Client: How does my starting nanobody sit on its target, a MYM-type domain-containing protein from Ligilactobacillus salivarius?

The target sequence, possibly one domain of the protein, is: MMVEKNKFCKNCGKEIVNKYYYLDEDLLDKEKVFCSINCLFRNMLKTGKIEEITVKDYCKDGLSAICKSCNKEYFASDNELRKNKKLIVDRNGNEFCNADCCIDYYINTDEIILGRI

The starting nanobody is: EVQLVESGGGLVQPGGSLRLSCAASGRAQRIRVMAWYRQAPGKGRELVAGITDDGRTDYADSVKGRFTISRDNAKNTLYLQMNSLRPEDTAVYYCAAAVIFGFFDDFSREESYPYWGQGTLVTVSS

Modelled complex:
Amino acid sequence: MMVEKNKFCKNCGKEIVNKYYYLDEDLLDKEKVFCSINCLFRNMLKTGKIEEITVKDYCKDGLSAICKSCNKEYFASDNELRKNKKLIVDRNGNEFCNADCCIDYYINTDEIILGRI
Amino acid sequence: EVQLVESGGGLVQPGGSLRLSCAASGRAQRIRVMAWYRQAPGKGRELVAGITDDGRTDYADSVKGRFTISRDNAKNTLYLQMNSLRPEDTAVYYCAAAVIFGFFDDFSREESYPYWGQGTLVTVSS
Repeated sequence: MMVEKNKFCKNCGKEIVNKYYYLDEDLLDKEKVFCSINCLFRNMLKTGKIEEITVKDYCKDGLSAICKSCNKEYFASDNELRKNKKLIVDRNGNEFCNADCCIDYYINTDEIILGRI
Repeated sequence: EVQLVESGGGLVQPGGSLRLSCAASGRAQRIRVMAWYRQAPGKGRELVAGITDDGRTDYADSVKGRFTISRDNAKNTLYLQMNSLRPEDTAVYYCAAAVIFGFFDDFSREESYPYWGQGTLVTVSS
């Protein structure tokens, strides 16, 4: 009897026993697998695939930001609460209100892939 | 979306100079990092120089003192001034860009750049 090769979450180190998640762009890197979408998201921040940045800093060029998932729009001229909100931005310049919007977009565009052991 | 178009390549004698340009269009005002790469015949693509939107630069050792990278943020244009050209500088030169750079200060990571131009050929020969 052959022992199946174990997979471990790249973010938290837990052994994966059933389902795991990975980015489509990382399909060929068998070590970049995650036990949950939250672990995948944290790894995206840690490795610089996405970045948190305030509306104030991001929109200082005078252009608005538009959430790719929910279409909410943000401006440098927004009130102090909204201009200090942190957006999530990826390498392509896709903009998101928050983690939920980013995750929803990546699932709906098949950037996050479900795998099974 | 960002589009990058290089220009300024050509044939030049050893010791000569060329200036490359890369025009960025689309949502180019949010580009944080740009770089020049080159690929000589039969070789892998390598970093030549990189520059951030706040002016931080780095250069490959083989071009230090001879090449100067600069950018005009208002025009969304990247430049490479190449002086004292040598035959080994012969290559296709590519412009690369990203909206974020992550927390790495390493311009030589090709995977960090989602946007690339189609390249401009520089030939240095007698």

Consultant: The predictions give it no reliable placement. All structures and outcomes here come from computation, not from experiment. Each variant is compared with the reference, meaning the best design so far, and residues are numbered sequentially along each chain, not by an antibody scheme.

Client: What happens with R27P+I100N+F103L?

Consultant: These change the binder's Arg27 in CDR1 and Ile100 and Phe103 in CDR3, none of which has assignable contacts. The result is a predicted loss against the start. The variant has no dependable pose either, so contacts cannot explain it.

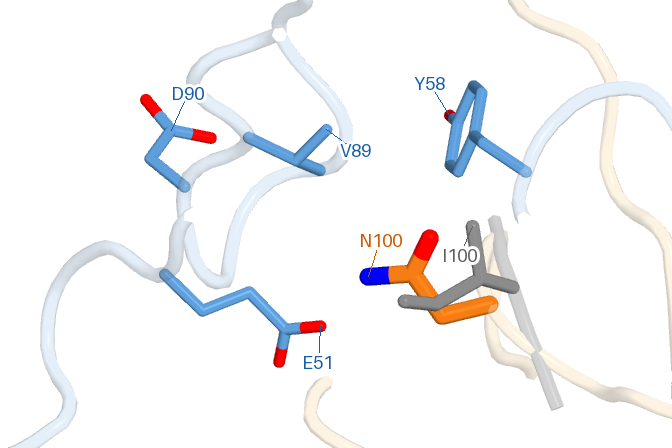
I100N is shown near target Glu51, Tyr58, Val89 and Asp90, with the old binder laid onto the new pose, the old side chain gray, the new one orange and target residues blue. Each close-up shows one of several predicted models, with close polar atoms joined by dashes; a bond that most other predictions lack is treated as absent in the text.

Client: And R27I+R32N+S112D?

Consultant: This removes two CDR1 arginines and puts an acid in place of Ser112 in CDR3, all with unknown partners. It also gives a predicted loss. The binder becomes more negative, but with its placement still unresolved, neither charge nor any one mutation can be blamed.

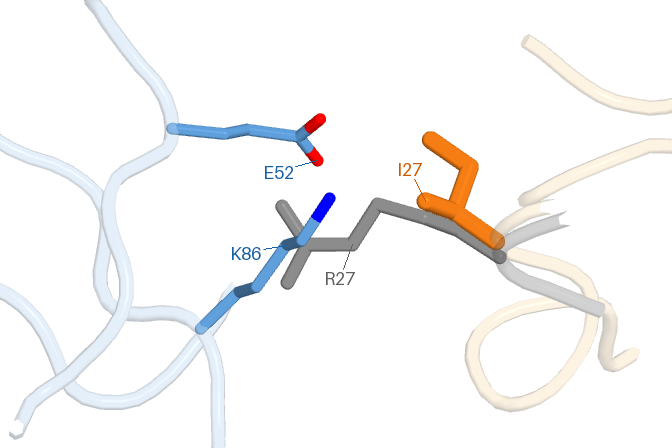
R27I is shown near target Glu52 and Lys86, with the old binder laid onto the new pose.

Client: What about R30K alone?

Consultant: The binder's Arg30, in CDR1, has no defined partner in the start. Lysine there brings a predicted loss, again without a trustworthy pose. The charge is kept, so arginine's reach or its broader hydrogen-bonding group may matter.

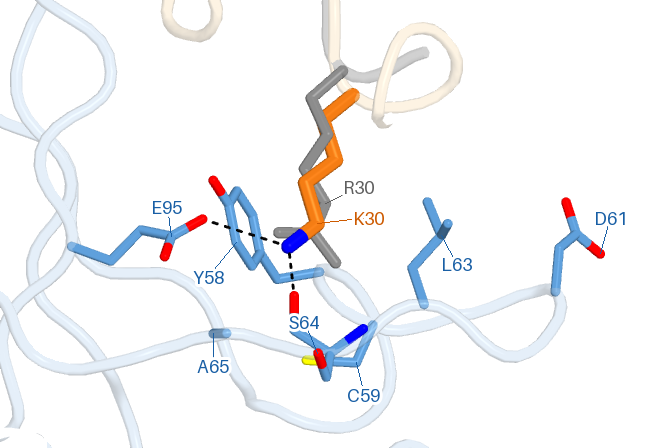
R30K is shown with target residues including Tyr58, Asp61, Leu63 and Glu95.

Client: How does S112K fare?

Consultant: It swaps the binder's small Ser112, whose contacts are unknown, for a long, positive side chain. A predicted loss follows, and the start remains the reference. There is no settled pose to suggest why.

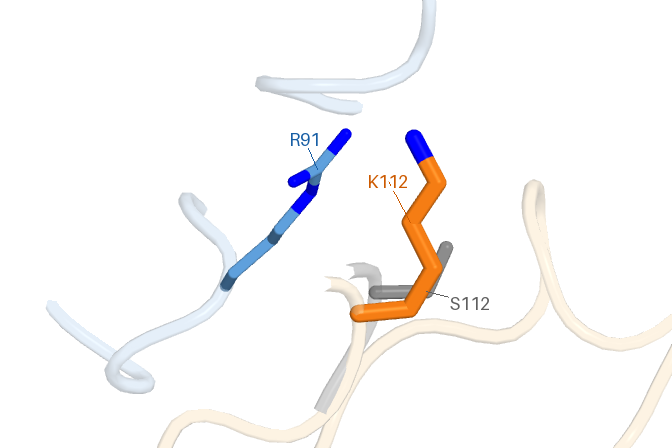
S112K is shown beside target Arg91.

Client: What does Q29R+P114I+Y115Q do?

Consultant: It alters Gln29 in CDR1 and Pro114 and Tyr115 in CDR3, none reliably located against the target. This is a predicted loss too. The variant's placement stays uncertain, and the three effects cannot be separated.

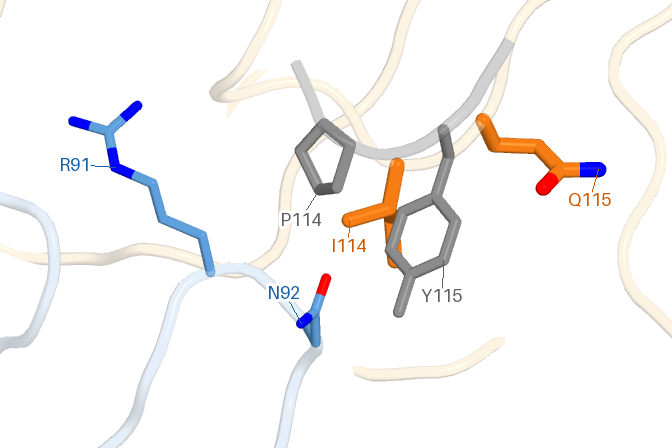
P114I and Y115Q are shown with target Arg91 and Asn92.

Client: And F103P+E110P+S112N?

Consultant: Phe103, Glu110 and Ser112 all lie in CDR3, with no contacts established. Together the mutations give a predicted gain, and all three enter the new reference. A pose now emerges: the binder's Pro103 rests against target Thr47, and its Asn112 hydrogen-bonds to and lies against target Arg91. Pro110 makes no consistent contact with the target.

Prolines restrict the backbone and may steady the loop, while asparagine's amide may reach the arginine better than serine does. No single mutation can take the credit.

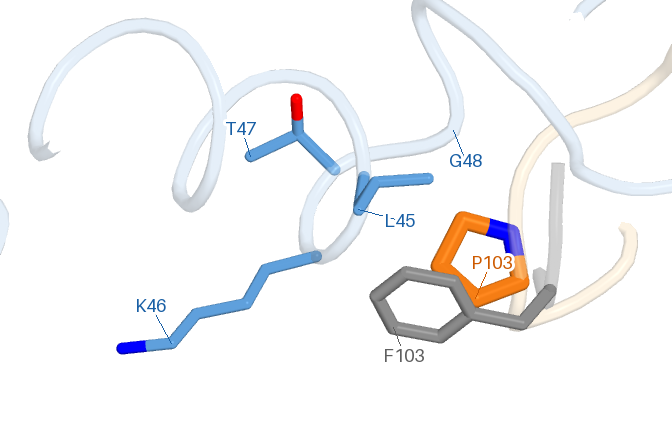
F103P is shown with target Leu45, Lys46, Thr47 and Gly48.

Client: What about R27L+R30H+V99L?

Consultant: In the reference, the binder's Arg27 forms a salt bridge with target Glu95. Its Arg30 pairs with target Asp61 and Glu95, hydrogen-bonds to the backbone of Tyr58, Leu63 and Ser64, and leans on Tyr58 and Leu63. Its Val99 shares a backbone-to-backbone hydrogen bond with target Arg91 and sits against Arg91, Asn92 and Gly93.

The variant suffers a large predicted loss and can no longer be placed with confidence. Histidine is shorter than arginine and mostly neutral, so it probably cannot sustain that network. Leucine also removes the charge at 27 and may crowd position 99, so the blame could be shared.

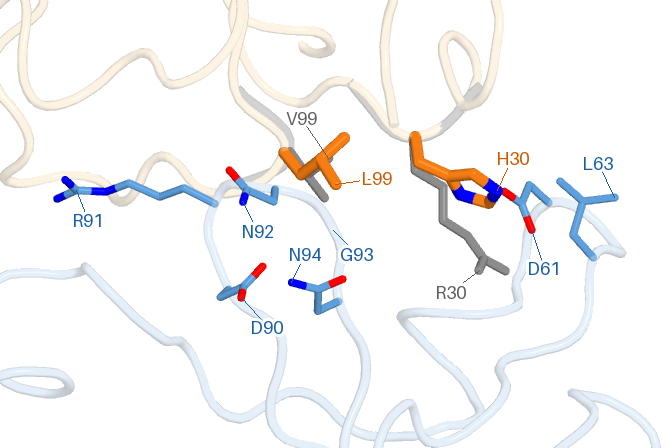
R30H and V99L are shown with target Asp61, Leu63 and Asp90 through Asn94, with the variant laid onto the earlier design's pose.

Client: How does R109G compare?

Consultant: Arg109, in CDR3, lies close to target Lys32, which is also positive. Replacing it yields a predicted loss. Gly109 has no lasting target contact, and relieving a repulsion should help, so the contacts do not explain this. Perhaps glycine makes the loop too flexible.

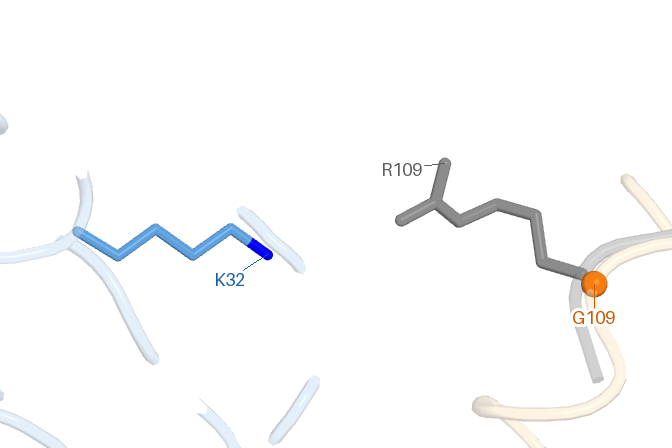
R109G is shown with target Lys32.

Client: What happens with Y115F?

Consultant: The binder's Tyr115 lies against target Asn92 and hydrogen-bonds to its backbone. Removing the hydroxyl produces a predicted gain, and Y115F is carried forward. Phe115 still contacts Asn92, without the hydrogen bond. Elsewhere, the binder's Asp105 gains a salt bridge with target Arg91, while its Val99 stops packing against that arginine. The ring seems sufficient here, and the benefit may come from the rearrangement around Arg91.

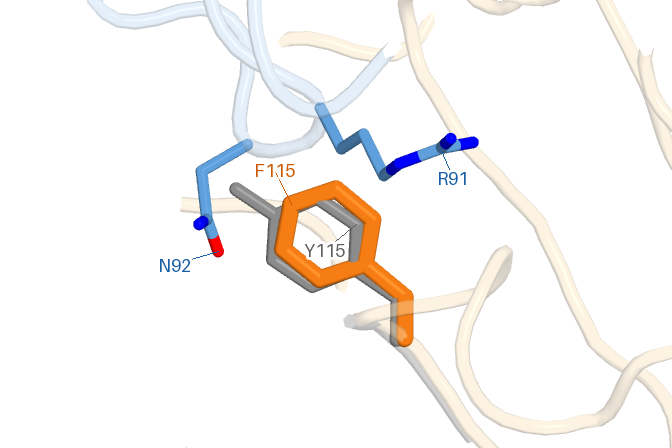
Y115F is shown with target Arg91 and Asn92.

Client: And E111S?

Consultant: Glu111, in CDR3, only grazes target Arg91. The predicted loss is large, so the reference stands. Ser111 is just as marginal a contact, but other parts of the interface shift. The binder's Arg32 loses its salt bridge with target Glu51, its Ile100 leaves target Ile50, and its Val99 trades packing against target Asn92 for Arg91. Its Phe101 gains a backbone hydrogen bond to target Glu51 and contact with Ile53. That shift may be the cost, though nothing at position 111 explains why it occurs.

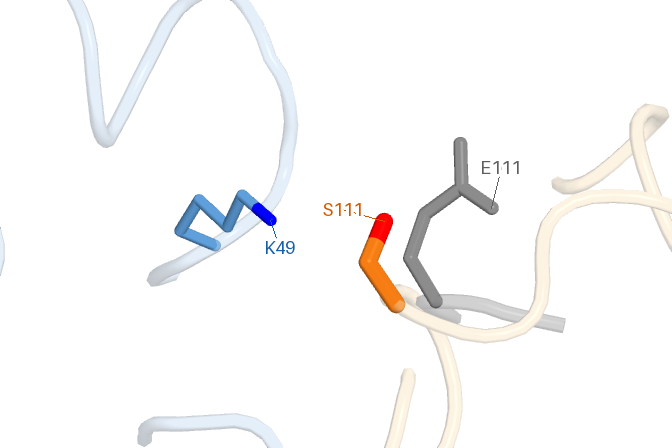
E111S is shown with target Lys49.

Client: What does F104N do?

Consultant: Phe104, also in CDR3, has no persistent contact with the target. Asparagine gives a predicted gain and joins the reference. It makes no stable contact either, so the interface offers no direct explanation. A small polar residue might simply suit the loop's shape or exposure better.

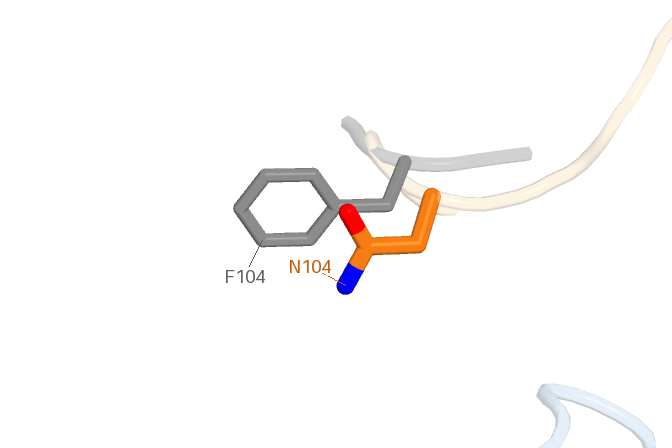
F104N is shown with no target residue close enough to be drawn.

Client: What about I100N on its own?

Consultant: The binder's Ile100 nestles among target Ile50, Glu51, Val89, Asp90 and Arg91. Changing it causes a large predicted loss. Asn100 hydrogen-bonds to the backbone of target Gly48 and, through its own backbone, to Arg91, but of the old packing only that against Arg91 remains. The patch around Ile50 and Val89 probably needs a hydrophobic side chain, and the new hydrogen bonds do not appear to compensate.

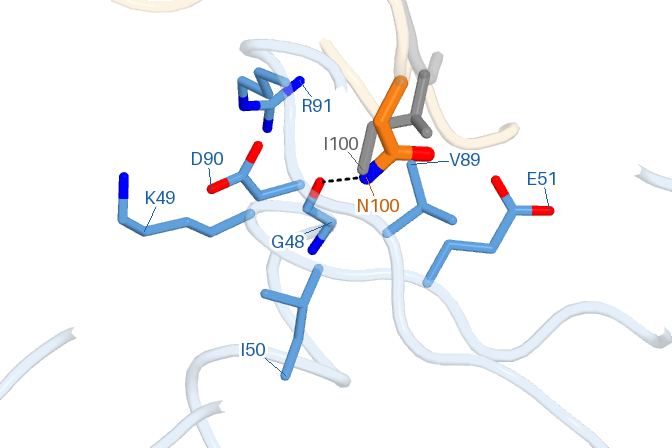
I100N is shown with target Gly48 through Glu51 and Val89 through Arg91.

Client: How does V99G+D105I+P110E fare?

Consultant: The binder's Val99 has its backbone bond to target Arg91 and touches Asn92 and Gly93. Its Asp105 forms the salt bridge with Arg91, and its Pro110 has no regular partner. A large predicted loss results.

Gly99 keeps the backbone bond but loses the packing, and neither Ile105 nor Glu110 holds a target contact. The binder's Arg30 also switches its hydrogen bond from the backbone of target Tyr58 to the side chain. Lost packing, the lost salt bridge and a looser loop are all plausible causes.

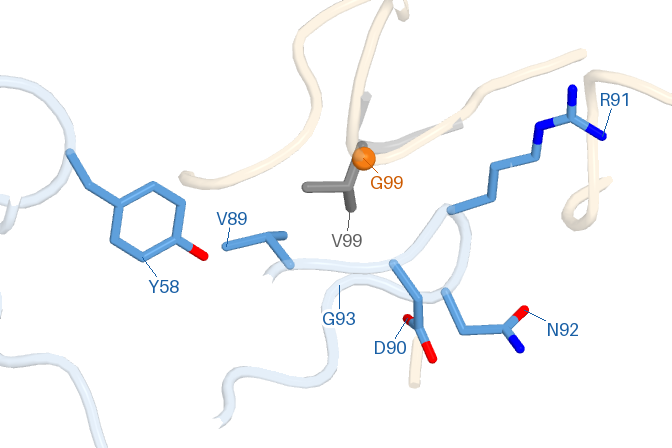
V99G is shown with target Tyr58 and Val89 through Gly93.

Client: And E111S on the current reference?

Consultant: The binder's Glu111 again just brushes target Arg91. This time the prediction is essentially unchanged, and the mutation is not kept. Ser111 has the same glancing contact, without the shifts seen before. The two references differ only by F104N, so the effect at 111 may depend on the rest of the loop, or reflect uncertainty in the predictions.

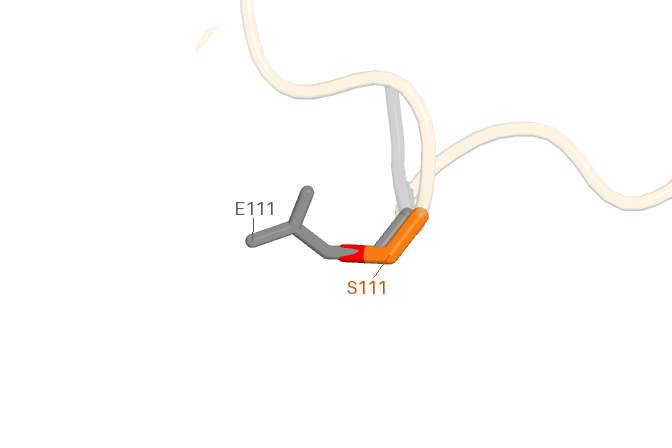
E111S is shown with no target residue near enough to be drawn.

Client: What happens with R32K+V99G+N104F?

Consultant: The binder's Arg32 forms a salt bridge with target Glu51. Its Val99 bonds to the backbone of target Arg91 and meets Asn92 and Gly93, while its Asn104 has no steady partner. The combination is a large predicted loss.

Lys32 fails to keep the salt bridge despite its charge, Gly99 retains only the backbone bond, and Phe104 does not engage the target. The binder's Arg30 makes the same switch on target Tyr58. Both variants containing V99G fare badly, which suggests that valine's packing matters, but neither isolates it, and this one also undoes the favorable F104N.

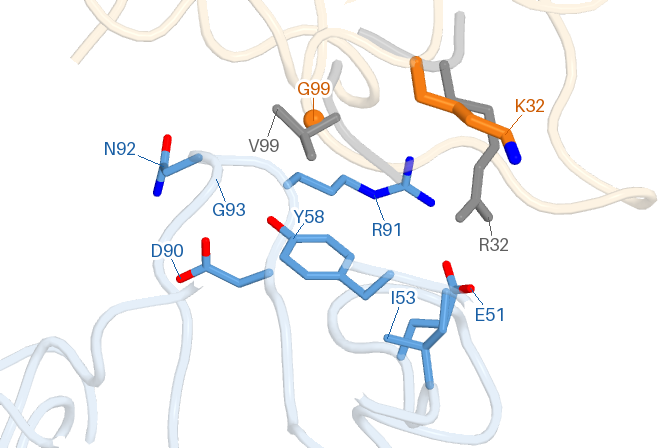
V99G and R32K are shown with target Glu51, Ile53, Tyr58 and Asp90 through Gly93.

Client: Which design is best overall?

Consultant: The one carrying F103P+F104N+E110P+S112N+Y115F. It shows a large predicted gain over the start, and its modelled interface is moderately confident.

Its sequence is: EVQLVESGGGLVQPGGSLRLSCAASGRAQRIRVMAWYRQAPGKGRELVAGITDDGRTDYADSVKGRFTISRDNAKNTLYLQMNSLRPEDTAVYYCAAAVIFGPNDDFSRPENYPFWGQGTLVTVSS

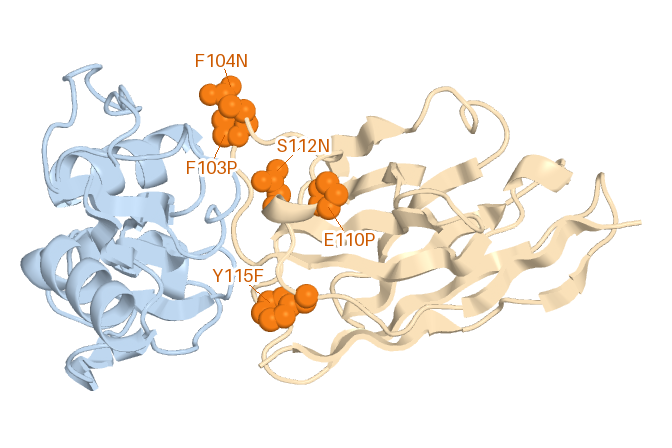
The whole final complex is shown with the target pale blue, the binder pale orange and the side chains that differ from the start as orange spheres.

Client: So what does this target want from a binder?

Consultant: The predictions favor a CDR3 built around the target's stretch from Val89 to Gly93. The clearest preference is a hydrophobic side chain at binder position 100, where isoleucine covers target Ile50 and Val89. Beside it, Val99 supplies a backbone hydrogen bond and compact packing. Target Arg91 is met by an acid at binder position 105, an amide at 112 and proline at 114, while target Asn92 takes phenylalanine at 115 in preference to tyrosine.

In CDR1, the favored design has Arg30 facing target Asp61, Glu95 and nearby backbone, Arg32 facing target Glu51, and Gln29 against target Leu63. In the rest of CDR3, the predictions favor asparagine over phenylalanine at 104 and, as a group with Asn112, prolines at 103 and 110.

They argue against a polar residue at 100, glycine at 109 and probably at 99, and assuming that lysine can replace the CDR1 arginines. Even loop positions that hardly meet the target deserve care, since changing them can move predicted binding either way.